Designing a minibinder against odorant binding protein 29

The target is odorant binding protein 29 from Cylas formicarius.

Target sequence: MRAFILFAFVYSVTCQMKFSPEDLQIIMKHNPECQKESNAQQSMIMGVIQGQFVEDPALKKHILCLGKKLNYIDEDGKFDADVIREKLAQSISDSGKIEDLIGKCLTEKETAEETAYQSIKCMFDNLK

Starting binder sequence: DEELIKALLILAEQGSEEAIRIALEIAEEMHEEEENDEDSEDYYMYKFLVQYFQQALRRILSQ

Modelled complex:
């Protein structure tokens, strides 16, 4: 009983890549607009919430569109690390972990779409 | 409707099966009420919520 409770608590903590209610509202509000721009299928978009990242250009374009609405990345693929750090601090108490994620995952790729896609995928992969 | 949507997200954040089922039921009802207005922002927001809560429920039930 006690070991089960501790295991459930620890397991809950290690599965922490969640979007905040505030971010989800922005995502839902702009999802139709971003889908018109990206042509991404809804199943791929919902898969990202569960950590499933298909290699599809439409999904990458969609992620960039939503990332811009959330103010995490601009159209040139430049991150706002201060905004991202503040958001990570809402769910991660270890500031060293936050800086490790930023340094590892906020890296520029060949396009803004790839940059947005790989950054969020990297965070999901490192927070599993 | 933004206030209702925020309340549903907060309810589901509790993470219990019952909380997610309640949030899903309400989102489904609201989506159904908007189904004849596919141009409305609320229609697409509740459609997203239904999918989101269904995924959350499947995740819990598969554990």
């Amino acid at each position: 009983m006690r070991a089960f409770i501790l295991f459930a608590f620890v397991y809950s903590v290690t599965c922490q890549m969640k979007f905040s209610p505030e971010d989800l509202q922005i995502i839902m509000k702009h999802n139709p607009e971003c889908q018109k721009e990206s042509n991404a299928q809804q199943s791929m978009i919902m898969g990202v919430i569960q950590g499933q990242f298909v290699e599809d250009p439409a999904l990458k374009k969609h992620i960039l569109c939503l990332g811009k609405k959330l103010n995490y990345i601009d159209e040139d693929g430049k991150f706002d690390a201060d905004v991202i750090r503040e958001k990570l601090a809402q769910s991660i108490s270890d500031s060293g972990k936050i800086e490790d994620l930023i340094g590892k995952c906020l890296t520029e790729k060949e396009t803004a779409e790839e940059t947005a896609y790989q950054s969020i995928k990297c965070m999901f992969d490192n927070l599993k | 409707d933004e206030e209702l949507i925020k309340a549903l997200l907060i309810l589901a954040e509790q993470g219990s099966e019952e909380a997610i089922r309640i949030a899903l039921e309400i989102a489904e009802e609201m989506h159904e009420e908007e189904e004849n207005d596919e141009d409305s922002e609320d229609y697409y927001m509740y459609k997203f919520l239904v999918q989101y809560f269904q995924q959350a429920l499947r995740r819990i039930l598969s554990q």

Nothing here is measured; all structures and outcomes are computed predictions.

Upon the binder substitution A56→E, the complex is predicted to form more readily. A56, in helix 3, has no steady partner, whereas glutamate forms a salt bridge with target K18. Binder R59 also lies near that lysine, so the acid may ease a meeting of positive charges. This variant becomes the running best.

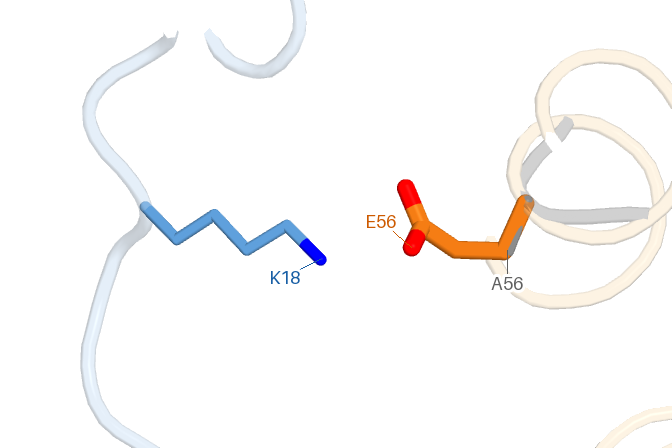
A56→E beside target K18, with the old binder overlaid on the new pose, the old side chain gray, the new orange and target residues blue. Here and below, any dashes link polar atoms that lie close in one sampled model; a bond that most other predictions lack is treated as absent in the text.

For L9→F + I10→K + Q55→G, the prediction is a large regression from the running best. In helix 1, F9 adds target Q25 and M28 to leucine's contacts, and K10 reaches target P21. In helix 3, G55 gives up the packing against target M46 and Q50. Glycine may also loosen the helix, but the three effects cannot be separated.

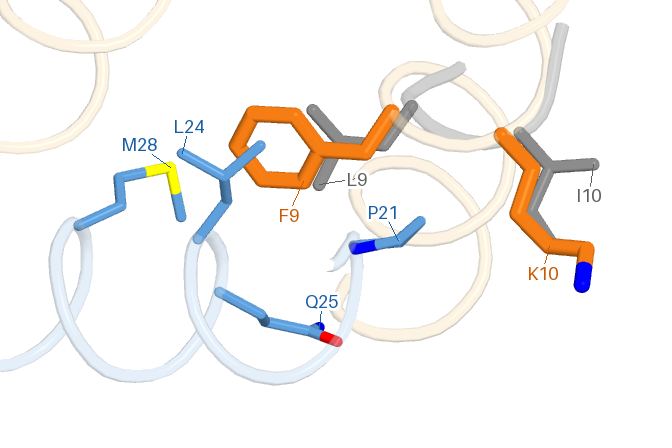
L9→F + I10→K with target P21, L24, Q25 and M28.

The modelled interface after K6→L + Y44→K + M45→E is less stable than that of the running best. L6 settles against target P21 and E22, and K44 retains tyrosine's contact with target P32. E45, however, keeps target M28 while losing K29, and binder E56 loses its salt bridge. These losses may outweigh the new packing.

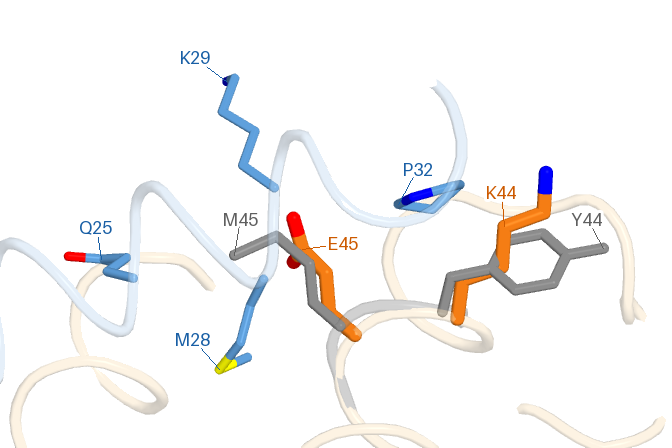
Y44→K + M45→E with target Q25, M28, K29 and P32.

Relative to the running best, L49→K greatly weakens the predicted association. L49, in helix 3, rests against target M28, while the lysine variant cannot be placed reliably. A likely reason is the cost of burying a charge against a nonpolar methionine.

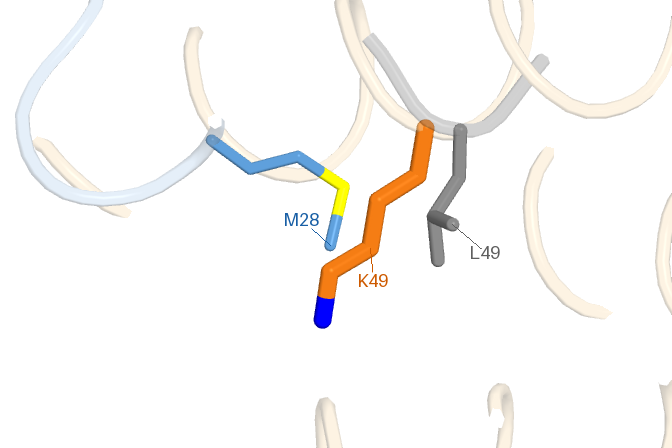
L49→K overlaid on the earlier design's pose, beside target M28.

The predicted effect of E2→D + K6→L + I10→K on binding is an improvement. Along helix 1, D2 keeps the backbone hydrogen bond to target Q25 and adds a salt bridge to target K29. L6 lies against target P21 and E22, where lysine only grazed the surface. K10, replacing an unengaged isoleucine, meets target P21 and pairs with E22. Together these gains seem to outweigh the loss of binder E56's salt bridge, and all three substitutions are carried forward.

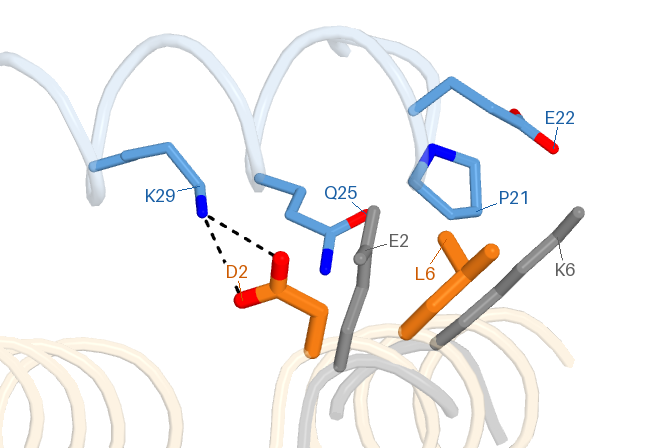
E2→D + K6→L with target P21, E22, Q25 and K29.

Upon M45→Q, the complex is expected to form less readily than with the running best. Both side chains reach from helix 3 to target M28 and K29, so the local contacts do not explain the decline. Elsewhere, binder L9 slips off target M28.

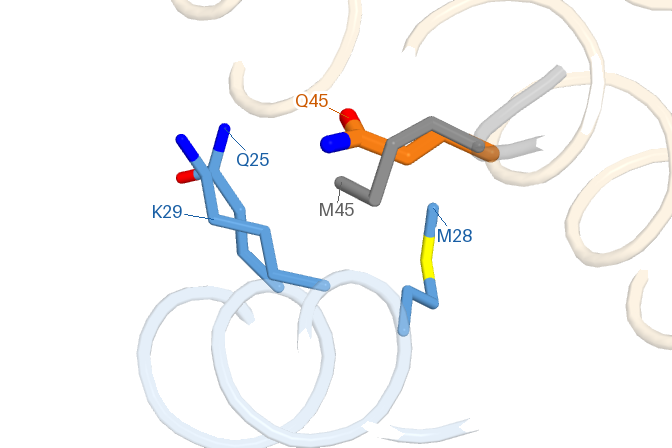
M45→Q with target Q25, M28 and K29.

For D2→E + L6→K + K10→E, computed binding falls far below the running best. The salt bridges to target K29 and E22 disappear, and K6 touches target Q25 instead of P21 and E22. E10 still meets target P21 but puts an acid near E22, so helix 1 probably matches the target's charges less well.

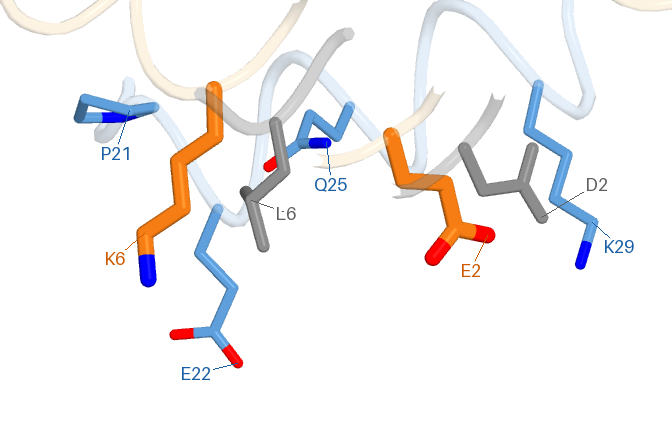
D2→E + L6→K with target P21, E22, Q25 and K29.

The modelled interface after R59→A is about as stable as before. Alanine removes a positive charge in helix 3 near target K18 and only brushes target Q50, while binder L9 loses target M28. Any relief from repulsion appears small or offset, and the running best keeps R59.

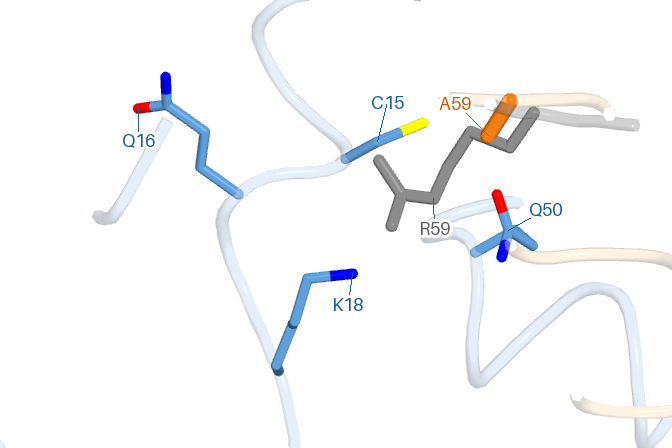
R59→A with target C15, Q16, K18 and Q50.

Relative to the running best, F48→W weakens the predicted association. F48, in helix 3, sits among target M28, N31, Q42, M46 and I49. Tryptophan picks up target P32 and I45 but abandons M28 and I49, suggesting that the larger ring fits this hydrophobic patch less well.

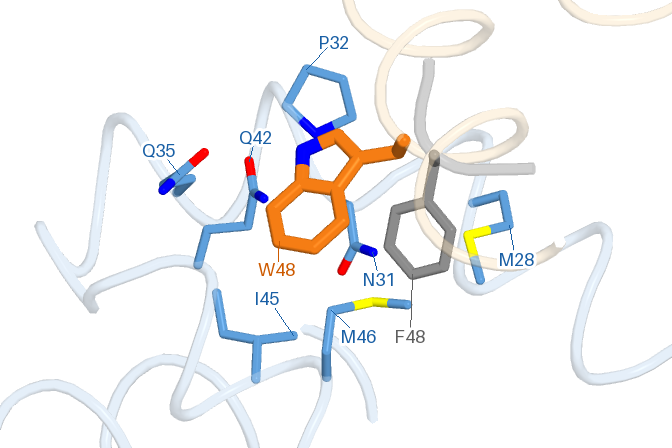
F48→W with target M28, N31, P32, Q42, I45 and M46.

The computed effect of L9→F + F48→V + Y52→F on binding, judged against the running best, is a large reduction. F9 keeps leucine's partners, but V48 loses target N31, M46 and I49, and F52 retains only target L24. Binder Q55 also loses its hydrogen bond to the backbone of target M46. The damage probably lies in helix 3, despite a new salt bridge from binder E41 to target K36.

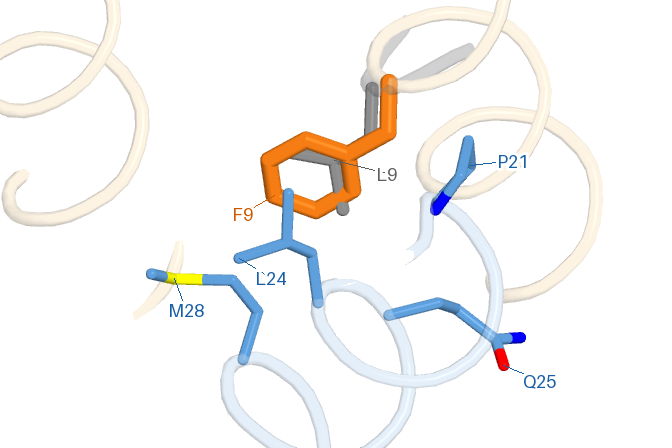
L9→F with target P21, L24, Q25 and M28, the old binder overlaid on the new pose.

Upon E41→A + M45→E + R59→A, the complex is predicted to form less readily. The alanines replace loosely engaged helix 3 residues and make no lasting contact, while E45 keeps target M28 but loses K29. Binder L9 and Y52 also lose target M28 and M46, respectively. Since R59→A alone is neutral, the other substitutions or the combination likely bear the cost.

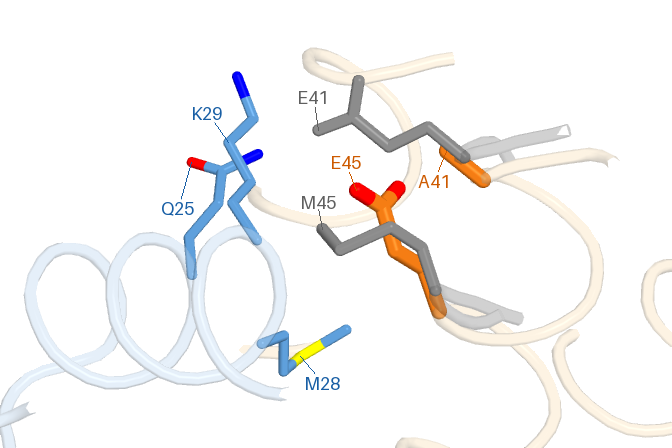
E41→A + M45→E with target Q25, M28 and K29.

For L9→I, the prediction is a regression from the running best. Isoleucine preserves the contacts with target P21, L24 and Q25 but misses M28. Its branch next to the backbone may limit its reach and suit the helix less well.

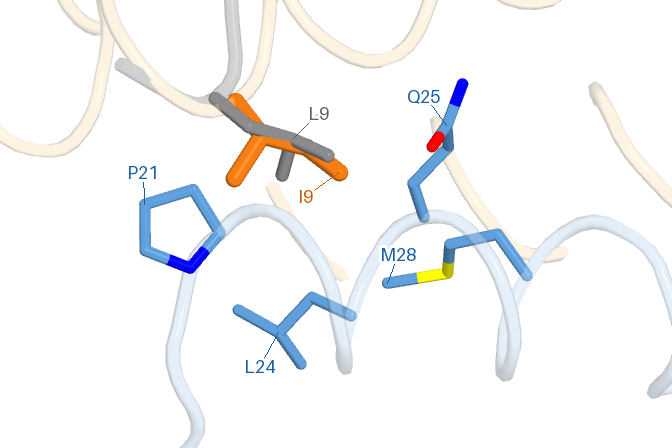
L9→I with target P21, L24, Q25 and M28.

The modelled interface after L9→F is more stable. Like leucine, phenylalanine touches target P21, L24, Q25 and M28, but its ring may fill that space more fully. Binder I5 gains target M28, binder F48 gains target I27, and binder E56 regains its salt bridge to target K18. F9 joins the running best. The earlier variants containing it therefore probably suffered from their other substitutions.

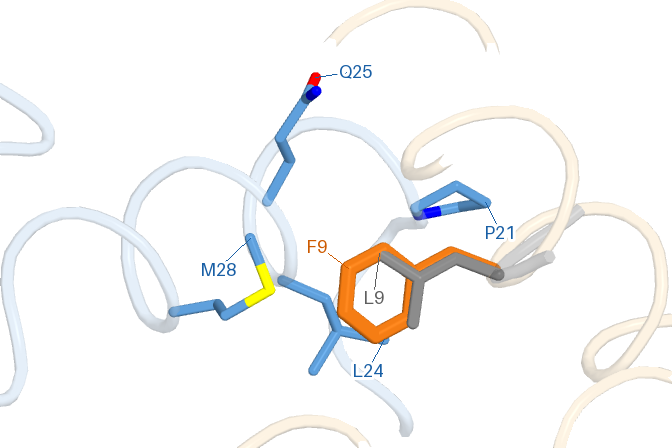
L9→F with target P21, L24, Q25 and M28.

Relative to the new running best, L6→M + E13→D + E56→D greatly weakens the predicted association. In helix 1, M6 adds target Q25 to leucine's contacts and D13 still meets target P21. D56 loses both the salt bridge to target K18 and a hydrogen bond to target Q50. Aspartate may simply be too short, though its effect is not isolated.

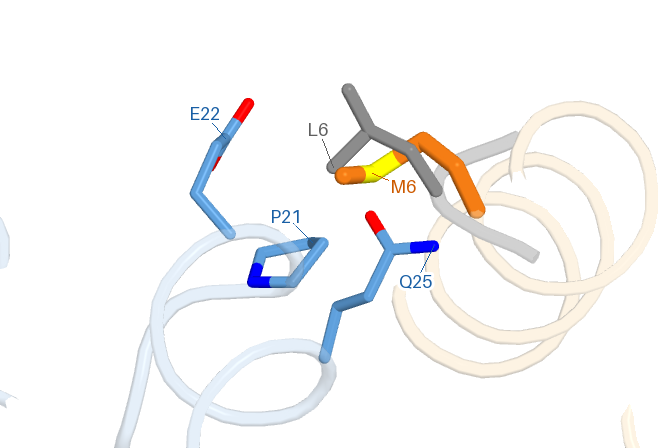
L6→M with target P21, E22 and Q25.

The expected effect of E13→L + F48→L + Y52→F on binding is a large reduction. In the running best, E13 touches target P21, F48 spans the patch around target M28 and M46, and Y52 lies against target L24 and I49. The variant has no dependable placement, so new contacts cannot be read. Losing the F48 ring or the Y52 hydroxyl may contribute.

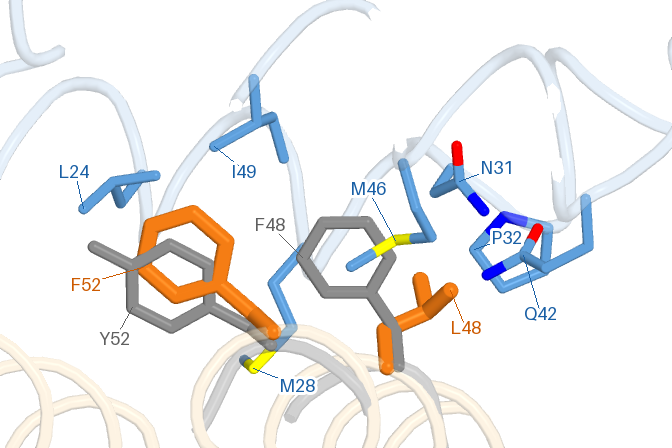
F48→L + Y52→F overlaid on the earlier design's pose, with target L24, M28, N31, M46 and I49.

Upon E13→S + F48→T + Y52→K, the complex is predicted to form far less readily. The same binder positions change, and again the arrangement on the target is uncertain. A small polar residue and a charged one are presumably poor replacements for aromatic rings facing target L24, M28 and I49.

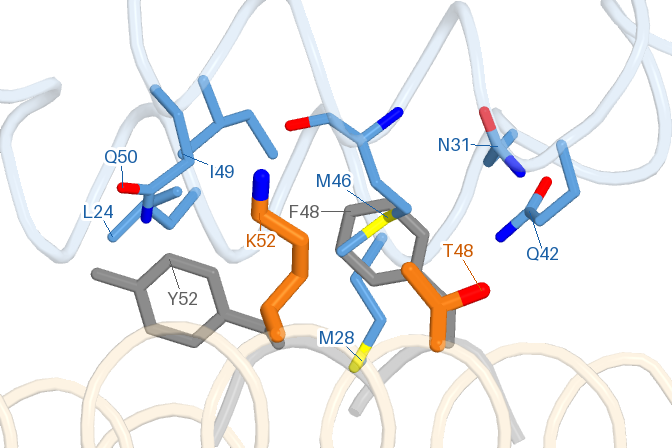
F48→T + Y52→K overlaid on the earlier design's pose, with target L24, M28, M46, I49 and Q50.

For M45→E, computed binding shows essentially no change from the running best. Glutamate keeps methionine's packing against target M28 and K29 and adds a salt bridge to K29, unlike in the earlier variants containing E45. The bridge may just repay the cost of partly removing the acid from water. M45 stays.

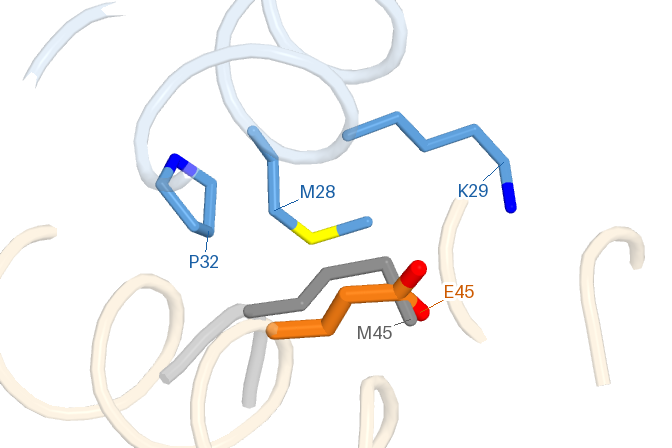
M45→E with target M28, K29 and P32.

The best design overall carries E2→D + K6→L + L9→F + I10→K + A56→E. It is predicted to bind far better than the starting design, and its interface is modelled with confidence.

Final binder sequence: DDELILALFKLAEQGSEEAIRIALEIAEEMHEEEENDEDSEDYYMYKFLVQYFQQELRRILSQ

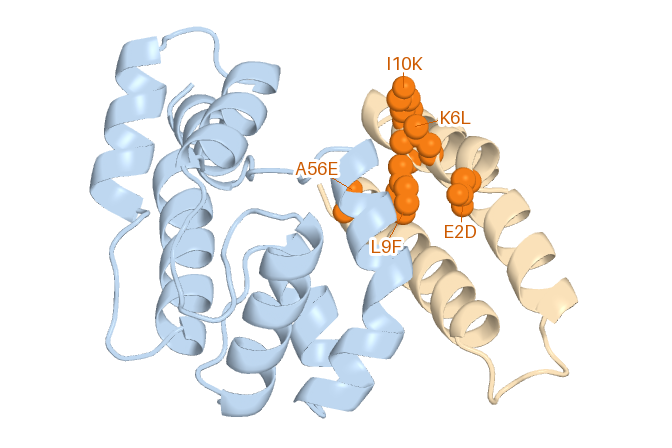
The whole final complex, with the target pale blue, the binder pale orange and side chains that differ from the start as orange spheres.

The predictions favor a binder that covers the target's nonpolar L24, I27, M28, M46 and I49 using helices 1 and 3. Single substitutions support phenylalanine at binder positions 9 and 48 and leucine at 49. Binder Y52 and Q55 also look worth keeping, for aromatic packing and a hydrogen bond to the target backbone, although they change only in combinations. At binder position 45, methionine serves and glutamate is tolerated in the final design, while glutamine costs ground in an earlier one.

Around this core, the predictions favor complementary charge with enough reach, most clearly binder E56 facing target K18. Binder D2, L6 and K10 help as a group, providing an acid for target K29 and packing around target P21 and E22, although the K10 salt bridge is absent from the final model. The choices to avoid in the binder are lysine at 49, isoleucine at 9 and tryptophan at 48, and, on the weaker evidence of combined substitutions, smaller residues at 48, replacements for Y52, glycine at 55, aspartate at 56 and an acid at 10.